# Binder variants against a DegV family protein from Bombilactobacillus

Target sequence: MKKVKILTDSSIQITPEEVERYQITIVPLNVEVGGKQYIDGETISREEFVEQMLHSDQVPKTSQPPLGRFVEAYDRLGQDGSPILAIIMTKSLSGTIDAAQQAAKMSQADVTVFDSEYTDSALGFQVIKAAEMAADGATIEQIIPELEKIRDHTTLYVAIPTLENIVKGGRLGKMAATLTTLLNINVVVQLKNYKLSVIKKGRGYKTIQHFVDEVMAEVLHDSQRLKGIGFSYVNDATMPKKLAQLVHEKVPKLQILTRVTSPVISTHTGKGAFAIIYYY

Starting minibinder sequence: MKKLKGKEKIQLQQLYILVQIIAVDFDDDDVDEDEDNRLRKLILYFILKAAVKNEFVDEDDVQFSLDGSDDEAERMIDVALALMEERLDQ

A model of the two together, with the target as the first chain:
């Protein structure tokens, strides 16, 4: 019986070591920054993308992988008759899952497409679990319930210290962008049930600091139940590294990934943004 | 109404977040409430203009005047949130 092969998109937060260890296939999104087109992780790194984004007056763009990239990956992975589980970022952030589903219909391979409902480290938690189970000979029917369990117990927060990228993404015009900047609003957004909800807002960084203190008190209090946590950031690792250290001191055996996030997340959140993503 | 494409859905998500931002009171106690309400009305006006221009909402459903009362603005915020949520679920 052929083992399940695991595929995902480039919005995932995962180490190159984990990708190689688990033989995970990553289908990259297309990105545009500084007026040039790139392939996420192939022709531009996350760090290079952020560098160019911060030095450009224009908001960057991301787009779903071309249909052909998925078809080619499915055909290659399925050549030996192996079933394929494609675990894809939330439909709330990208059309990537639509491309994955369309490509599955065009390929001769045995492909199941699963909506992670998340991205970044939360996508990573699911992909790694799927890969571990696949390595042990689990079927797709055995894997999916475990991914649903992770999904249902996952929390994803994003701290956004400037509204600049949100306003530009909304295309409100120059006047509204200026007015919104004058408010100096910091926000925390939660992704849950396919919705992006503002759960905290205020003027100045105190807003973010107070929320972070509340979340970390909860996480550290419940640390015995913690199965995974990640701290992703756009350009400023100061807070993420501090938070990772606090969790490490309490749960030294837990592997904690603290890394620059993908272009799709950097584009929508902007300078100084970071995420706290965990599950029990 | 026509199903949103990926780029349109992303833009609508950003407008929806902005409406949520102006809908909720700030944590900061030193905000001038009258000036804040004036800014929220102006921002709401631009959000609604962008939403209508991109056919995310029907112009007839979101008639809004900057000369209107603060209560009218608060009711329109509620309407805008409901319409955008419905649109995002499609």
């Amino acid at each position: 019986m052929k083992k399940v092969k695991i595929l995902t998109d480039s919005s995932i937060q995962i180490t190159p070591e984990e990708v190689e260890r688990y033989q995970i296939t990553i289908v990259p999104l297309n990105v545009e920054v500084g007026g040039k087109q790139y392939i996420d992780g192939e022709t531009i790194s996350r760090e290079e993308f952020v560098e160019q984004m911060l030095h450009s007056d224009q908001v960057p763009k991301t787009s779903q992988p071309p249909l052909g990239r998925f078809v080619e990956a499915y055909d290659r992975l399925g050549q030996d008759g192996s079933p394929i589980l494609a675990i894809i970022m939330t439909k709330s952030l990208s059309g990537t899952i639509d491309a994955a589903q369309q490509a599955a219909k065009m390929s001769q391979a045995d492909v199941t497409v699963f909506d992670s409902e998340y991205t970044d480290s939360a996508l990573g938690f699911q992909v790694i679990k799927a890969a571990e189970m696949a390595a042990d000979g689990a079927t797709i029917e055995q894997i999916i319930p475990e991914l649903e369990k992770i999904r249902d117990h996952t929390t994803l927060y994003v701290a956004i210290p400037t509204l600049e990228n949100i306003v530009k993404g909304g295309r409100l015009g120059k006047m509204a962008a200026t007015l919104t900047t004058l408010l100096n609003i910091n926000v925390v957004v939660q992704l849950k049930n396919y919705k992006l909800s503002v759960i905290k807002k205020g003027r100045g960084y105190k807003t973010i600091q107070h929320f972070v203190d509340e979340v970390m008190a909860e996480v550290l209090h419940d640390s015995q139940r913690l199965k995974g946590i990640g701290f992703s950031y756009v350009n400023d690792a100061t807070m993420p590294k501090k938070l990772a250290q606090l969790v490490h001191e309490k749960v030294p055996k837990l592997q904690i990934l603290t890394r620059v996030t993908s272009p799709v997340i950097s584009t929508h959140t902007g300078k100084g943004a970071f995420a706290i993503i965990y599950y029990y | 109404m026509k199903k949103l494409k990926g780029k349109e859905k992303i833009q609508l998500q950003q407008l929806y977040i902005l409406v949520q931002i102006i809908a909720v009171d700030f944590d900061d106690d030193d905000v001038d409430e009258d000036e804040d309400n004036r800014l929220r009305k102006l921002i709401l006006y631009f959000i609604l203009k962008a939403a209508v221009k991109n056919e995310f909402v029907d112009e007839d459903d979101v008639q809004f005047s900057l000369d209107g009362s603060d209560d009218e603005a608060e009711r329109m915020i509620d309407v805008a949130l409901a319409l955008m949520e419905e649109r995002l679920d499609q």

All structures and outcomes here come from computational prediction rather than measurement.

## Helix 1 and the target's strands

What happens when the binder takes Y to L at position 16, I to N at position 21 and V to Y at position 31? I21 nestles among target L163, V187, V198 and K201, while Y16 and V31 only graze the target.

The variant underperforms badly in silico. N21 keeps a backbone hydrogen bond to target K201 but packs only against I185. A polar side chain probably suits this hydrophobic patch poorly, though the other substitutions may contribute.

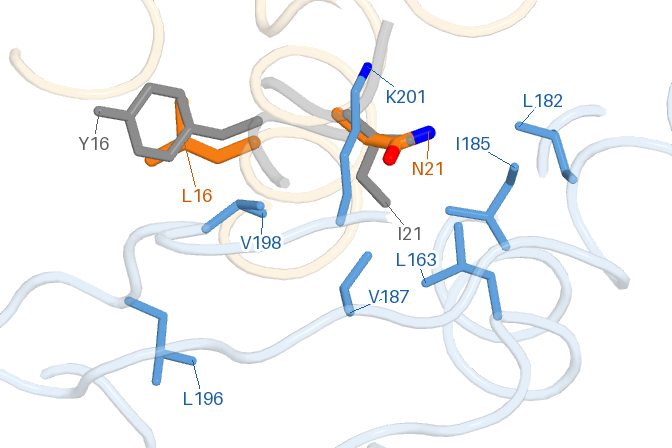
I to N at position 21 and Y to L at position 16, old side chains gray and new orange, with target residues including V187, L196 and K201 in blue. In every panel, a dashed line is a polar contact in that particular model; the discussion ignores those that don't recur across predictions.

What about I to R at position 21, V to L at position 24 and I to V at position 43? I21 occupies that patch, V24 makes a backbone hydrogen bond to target K201, and I43 brushes target T180 and L183.

The predicted effect is strongly negative. No reliable bound arrangement emerges, so contacts cannot explain it, but burying a charge at position 21 is a plausible cost.

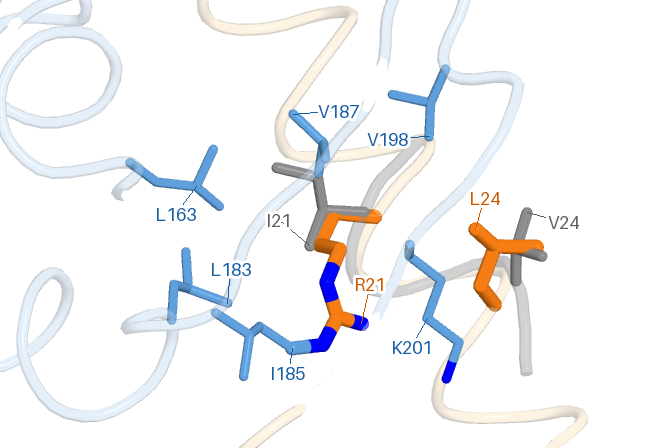
I to R at position 21 and V to L at position 24, with target L163, V187, V198 and K201.

## Around target S92 and H268

Does D to W at position 89 matter? This helix 3 aspartate only skims target K195.

Predicted binding is essentially unchanged, and the start remains the running best. W89 lies against target Y194 and K195 and hydrogen-bonds to S92 and the Y194 backbone, so added contacts need not bring a benefit.

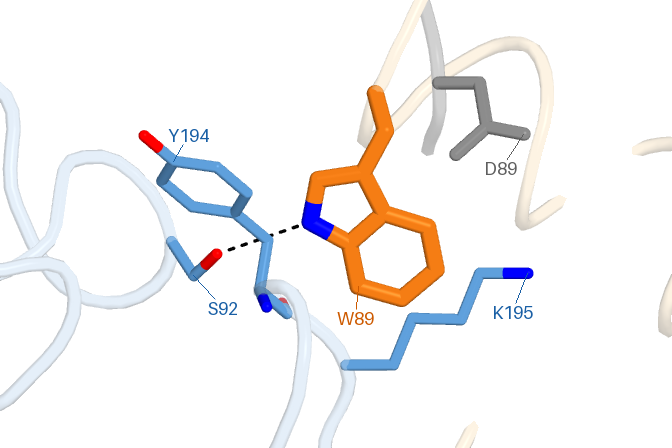
D to W at position 89, with target S92, Y194 and K195.

How does I to H at position 10 fare? The isoleucine, on helix 1, touches target L93 and H268.

This substitution is computed to be favorable and is carried forward. H10 retains only the H268 contact, binder K9 gains a hydrogen bond to the target K91 backbone, and binder Q14 shifts its hydrogen bond to the H268 backbone. The gain may owe more to these adjustments than to histidine itself.

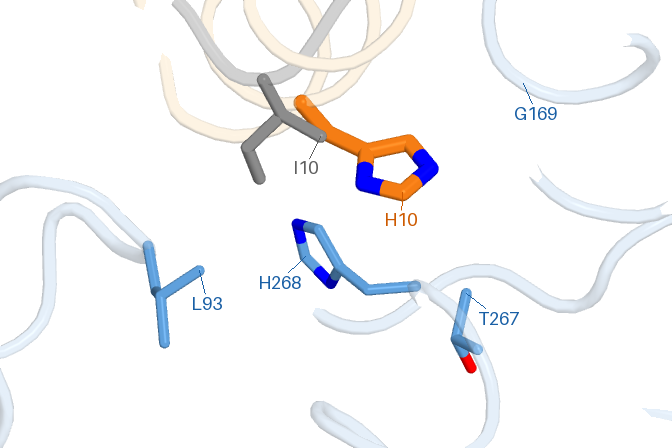
I to H at position 10, with target L93 and H268.

What follows from K to E at position 7 with Q to M at position 14? K7 has no lasting partner, while Q14 rests against target I166 and G169 and bonds to the H268 backbone.

The pair is predicted to boost binding and joins the running best. E7 forms a salt bridge with target K61, and M14 packs against target I166, G169 and H268. Charge pairing, a better hydrophobic fit or both could be responsible.

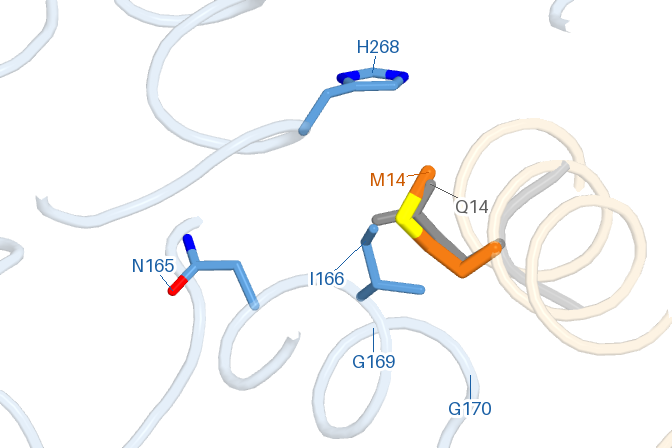
Q to M at position 14, with target I166, G169 and H268.

## Helix 1 along target I166 to L172

What do Q to Y at position 11 and I to V at position 17 do? Q11 contacts target G170 and R171, hydrogen-bonding to the G170 backbone. I17 meets target I166, L196 and V198.

Together they are predicted to diminish binding sharply. Y11 preserves the glutamine's contacts, but V17 no longer reaches V198, and salt bridges from binder K3 and E7 to target D98 and K61 disappear. Either extra bulk at 11 or reduced packing at 17 might unsettle the helix.

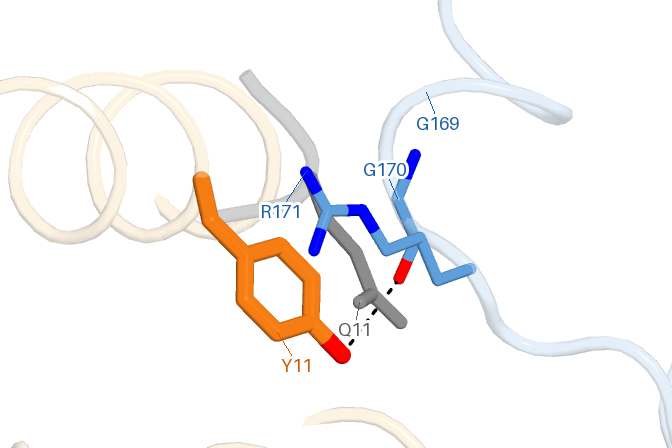
Q to Y at position 11, with target G169, G170 and R171.

And if Q to Y at position 11 comes with Q to W at position 13 and I to F at position 47? Q13 touches target L196 and bonds to the S92 backbone, while I47, on helix 2, grazes target L172.

The combination is computed to be highly unfavorable. W13 adds packing against target S92 and K195, and F47 settles on target L172, which binder L15 loses. Y11 still bonds to G170, yet its presence in both this variant and the previous one makes it a suspect, though it is not tested alone.

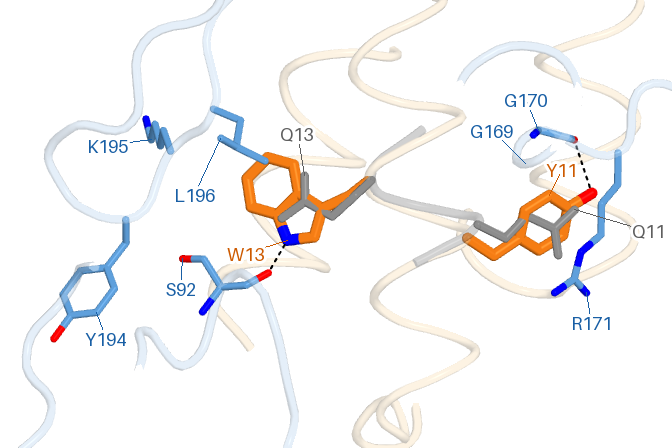
Q to Y at position 11 and Q to W at position 13, with target S92, G170, R171 and L196.

How does the interface respond to L to F at position 15? The leucine sits against target G170 and L172.

The variant underperforms the running best in silico. F15 keeps both partners, but binder L18 loses target V167, suggesting that the ring disturbs neighboring packing.

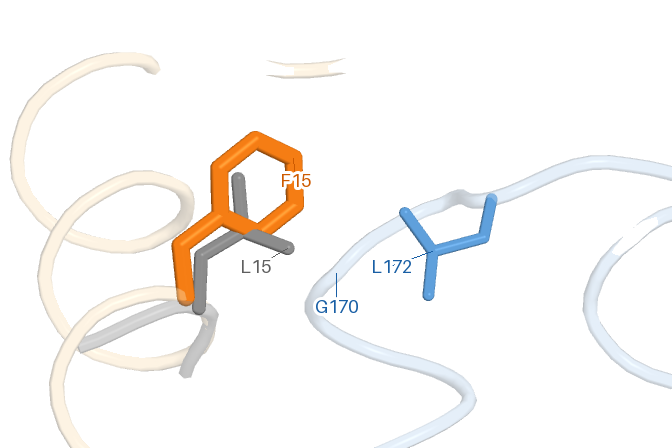
L to F at position 15, with target G170 and L172.

What comes of K to L at position 9, Q to E at position 11 and I to V at position 47? K9 bonds to the target K91 backbone and touches S94, Q11 bonds to target G170, and I47 lightly contacts target L172.

The predicted effect is negative. E11 gains a salt bridge with target R171, but the K91 and G170 hydrogen bonds vanish, along with the salt bridges of binder K3 and E7. V47 stays marginal. The polar losses probably outweigh the gains.

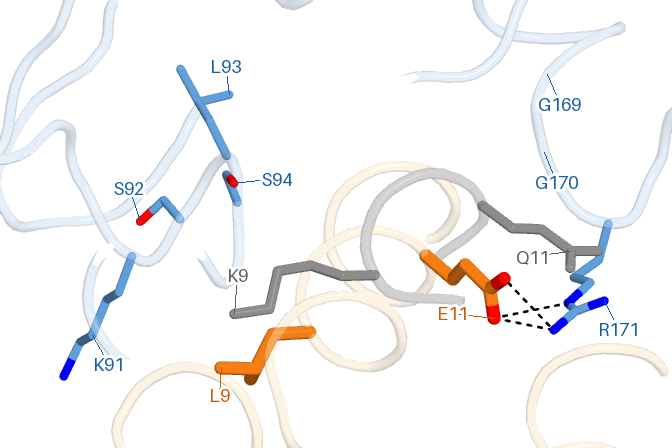
Q to E at position 11 and K to L at position 9, with target K91, S94, G170 and R171.

What about E to D at position 7, Q to R at position 11 and L to F at position 18? E7 pairs with target K61, Q11 meets target G170 and R171, and L18 fits against target I166, V167 and L172.

This set is computed to be unfavorable. D7 switches to target R171, and F18 additionally reaches target T180. R11 loses the G170 bond and puts a positive charge beside R171, a likely penalty that cannot be separated from the other substitutions.

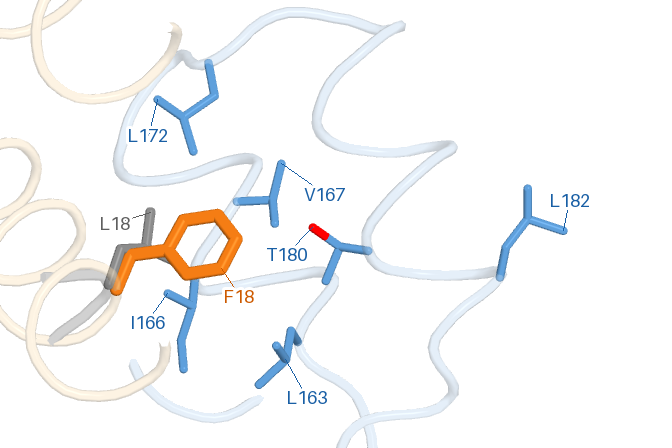
L to F at position 18, with target I166, V167, L172 and T180.

What does L to V at position 18 do alone, given the leucine's contacts with target I166, V167 and L172?

It is predicted to diminish binding. V18 makes only glancing contact with target I166, L172 and L182, so it appears too short to fill this hydrophobic site.

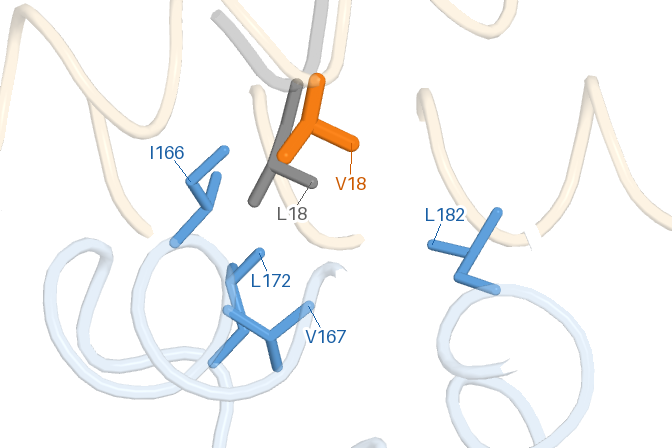
L to V at position 18, with target I166, V167, L172 and L182.

## The binder's loop

How does F to D at position 26 compare with the running best? The ring lies across target I185, K201 and R203.

The predicted effect is about neutral, and the substitution is not kept. D26 hardly reaches K201 and R203, while binder I43 picks up target L179. The ring's packing seems dispensable, or is offset elsewhere.

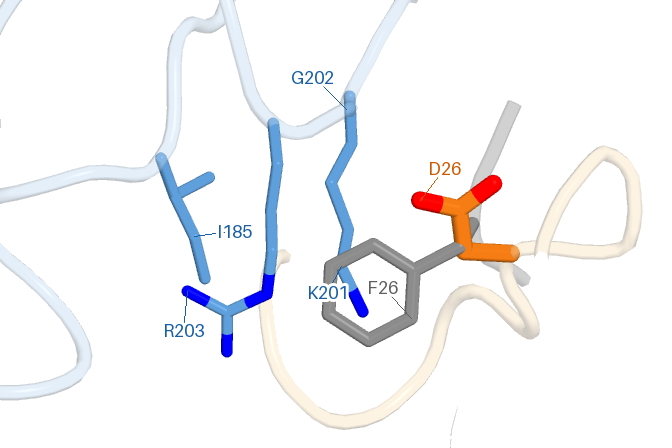
F to D at position 26, with target I185, K201 and R203.

## Helix 1 near target H268 and L196

What results from H to I at position 10, I to A at position 22 and I to A at position 47? H10 contacts target H268, while I22 and I47 only brush target K201 and L172, respectively.

The variant outperforms the running best in silico and replaces it. I10 regains target L93, both alanines remain peripheral, and binder F46 reaches target L172, although E7 loses its salt bridge. Since histidine was favored over isoleucine earlier, the gain may depend on the alanines or on the changed neighbors at positions 7 and 14.

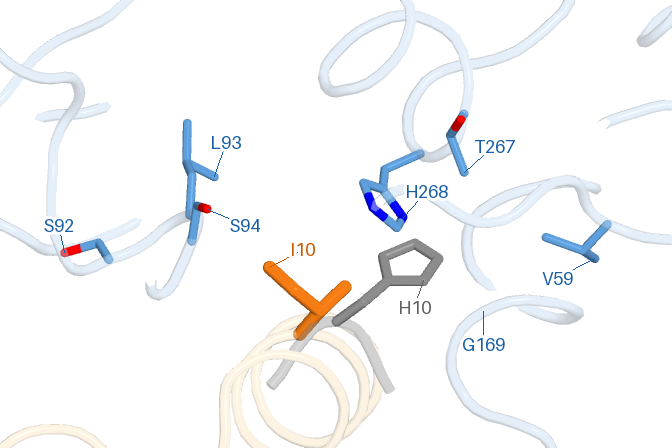
H to I at position 10, with target L93 and H268.

What does I to W at position 17 bring? The isoleucine now touches target I166 and L196.

The substitution is predicted to diminish binding greatly. W17 additionally reaches target I160, V189, V198 and H268 and bonds to the L196 backbone. However, binder I10 loses target L93, Q13 its bond to target S92, and L18 its contact with target V167. The large ring probably wedges the helix out of place.

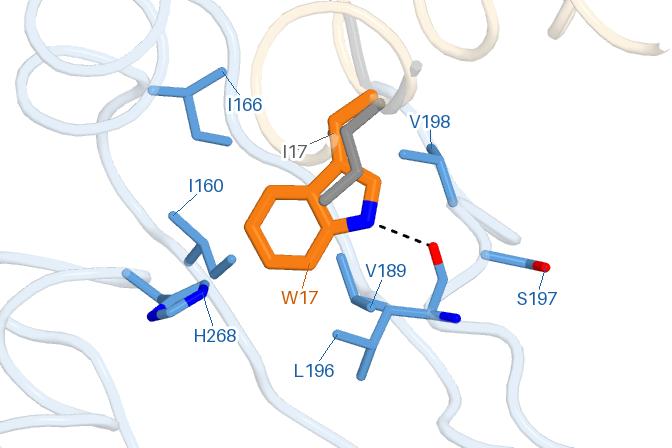
I to W at position 17, with target I160, I166, V189, L196, V198 and H268.

## The whole interface

The overall best design far outperforms the start in silico. It carries K to E at position 7, Q to M at position 14, and I to A at positions 22 and 47, with isoleucine restored at position 10.

Its sequence: MKKLKGEEKIQLQMLYILVQIAAVDFDDDDVDEDEDNRLRKLILYFALKAAVKNEFVDEDDVQFSLDGSDDEAERMIDVALALMEERLDQ

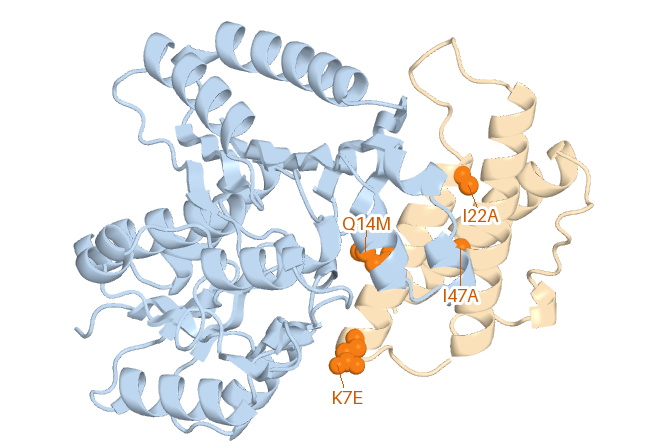
The final complex, target pale blue and binder pale orange, with side chains that differ from the start as orange spheres.

The predictions favor a closely fitted hydrophobic face on binder helix 1: M14, L15, I17 and L18 against target I166, V167, L172 and L196, and I21 against target L163, V187 and V198. Position 10 accepts isoleucine or histidine, depending on context. Alongside, binder K9, Q11, Q13 and the untested Q20 supply polar side chains that hydrogen-bond to the target's backbone. On helix 2, F46 covers target L172, M175 and L179. Alanine suffices at binder positions 22 and 47, while 26 and 89 tolerate the substitutions tried.

The predictions argue against aromatic bulk at binder positions 15 and 17 and against shortening position 18. Less certainly, because those substitutions came in groups, they disfavor polar or charged residues at 21 and tyrosine or a charge at 11. Overall, they favor side chains that fit without displacing their neighbors over those that simply touch more of the target.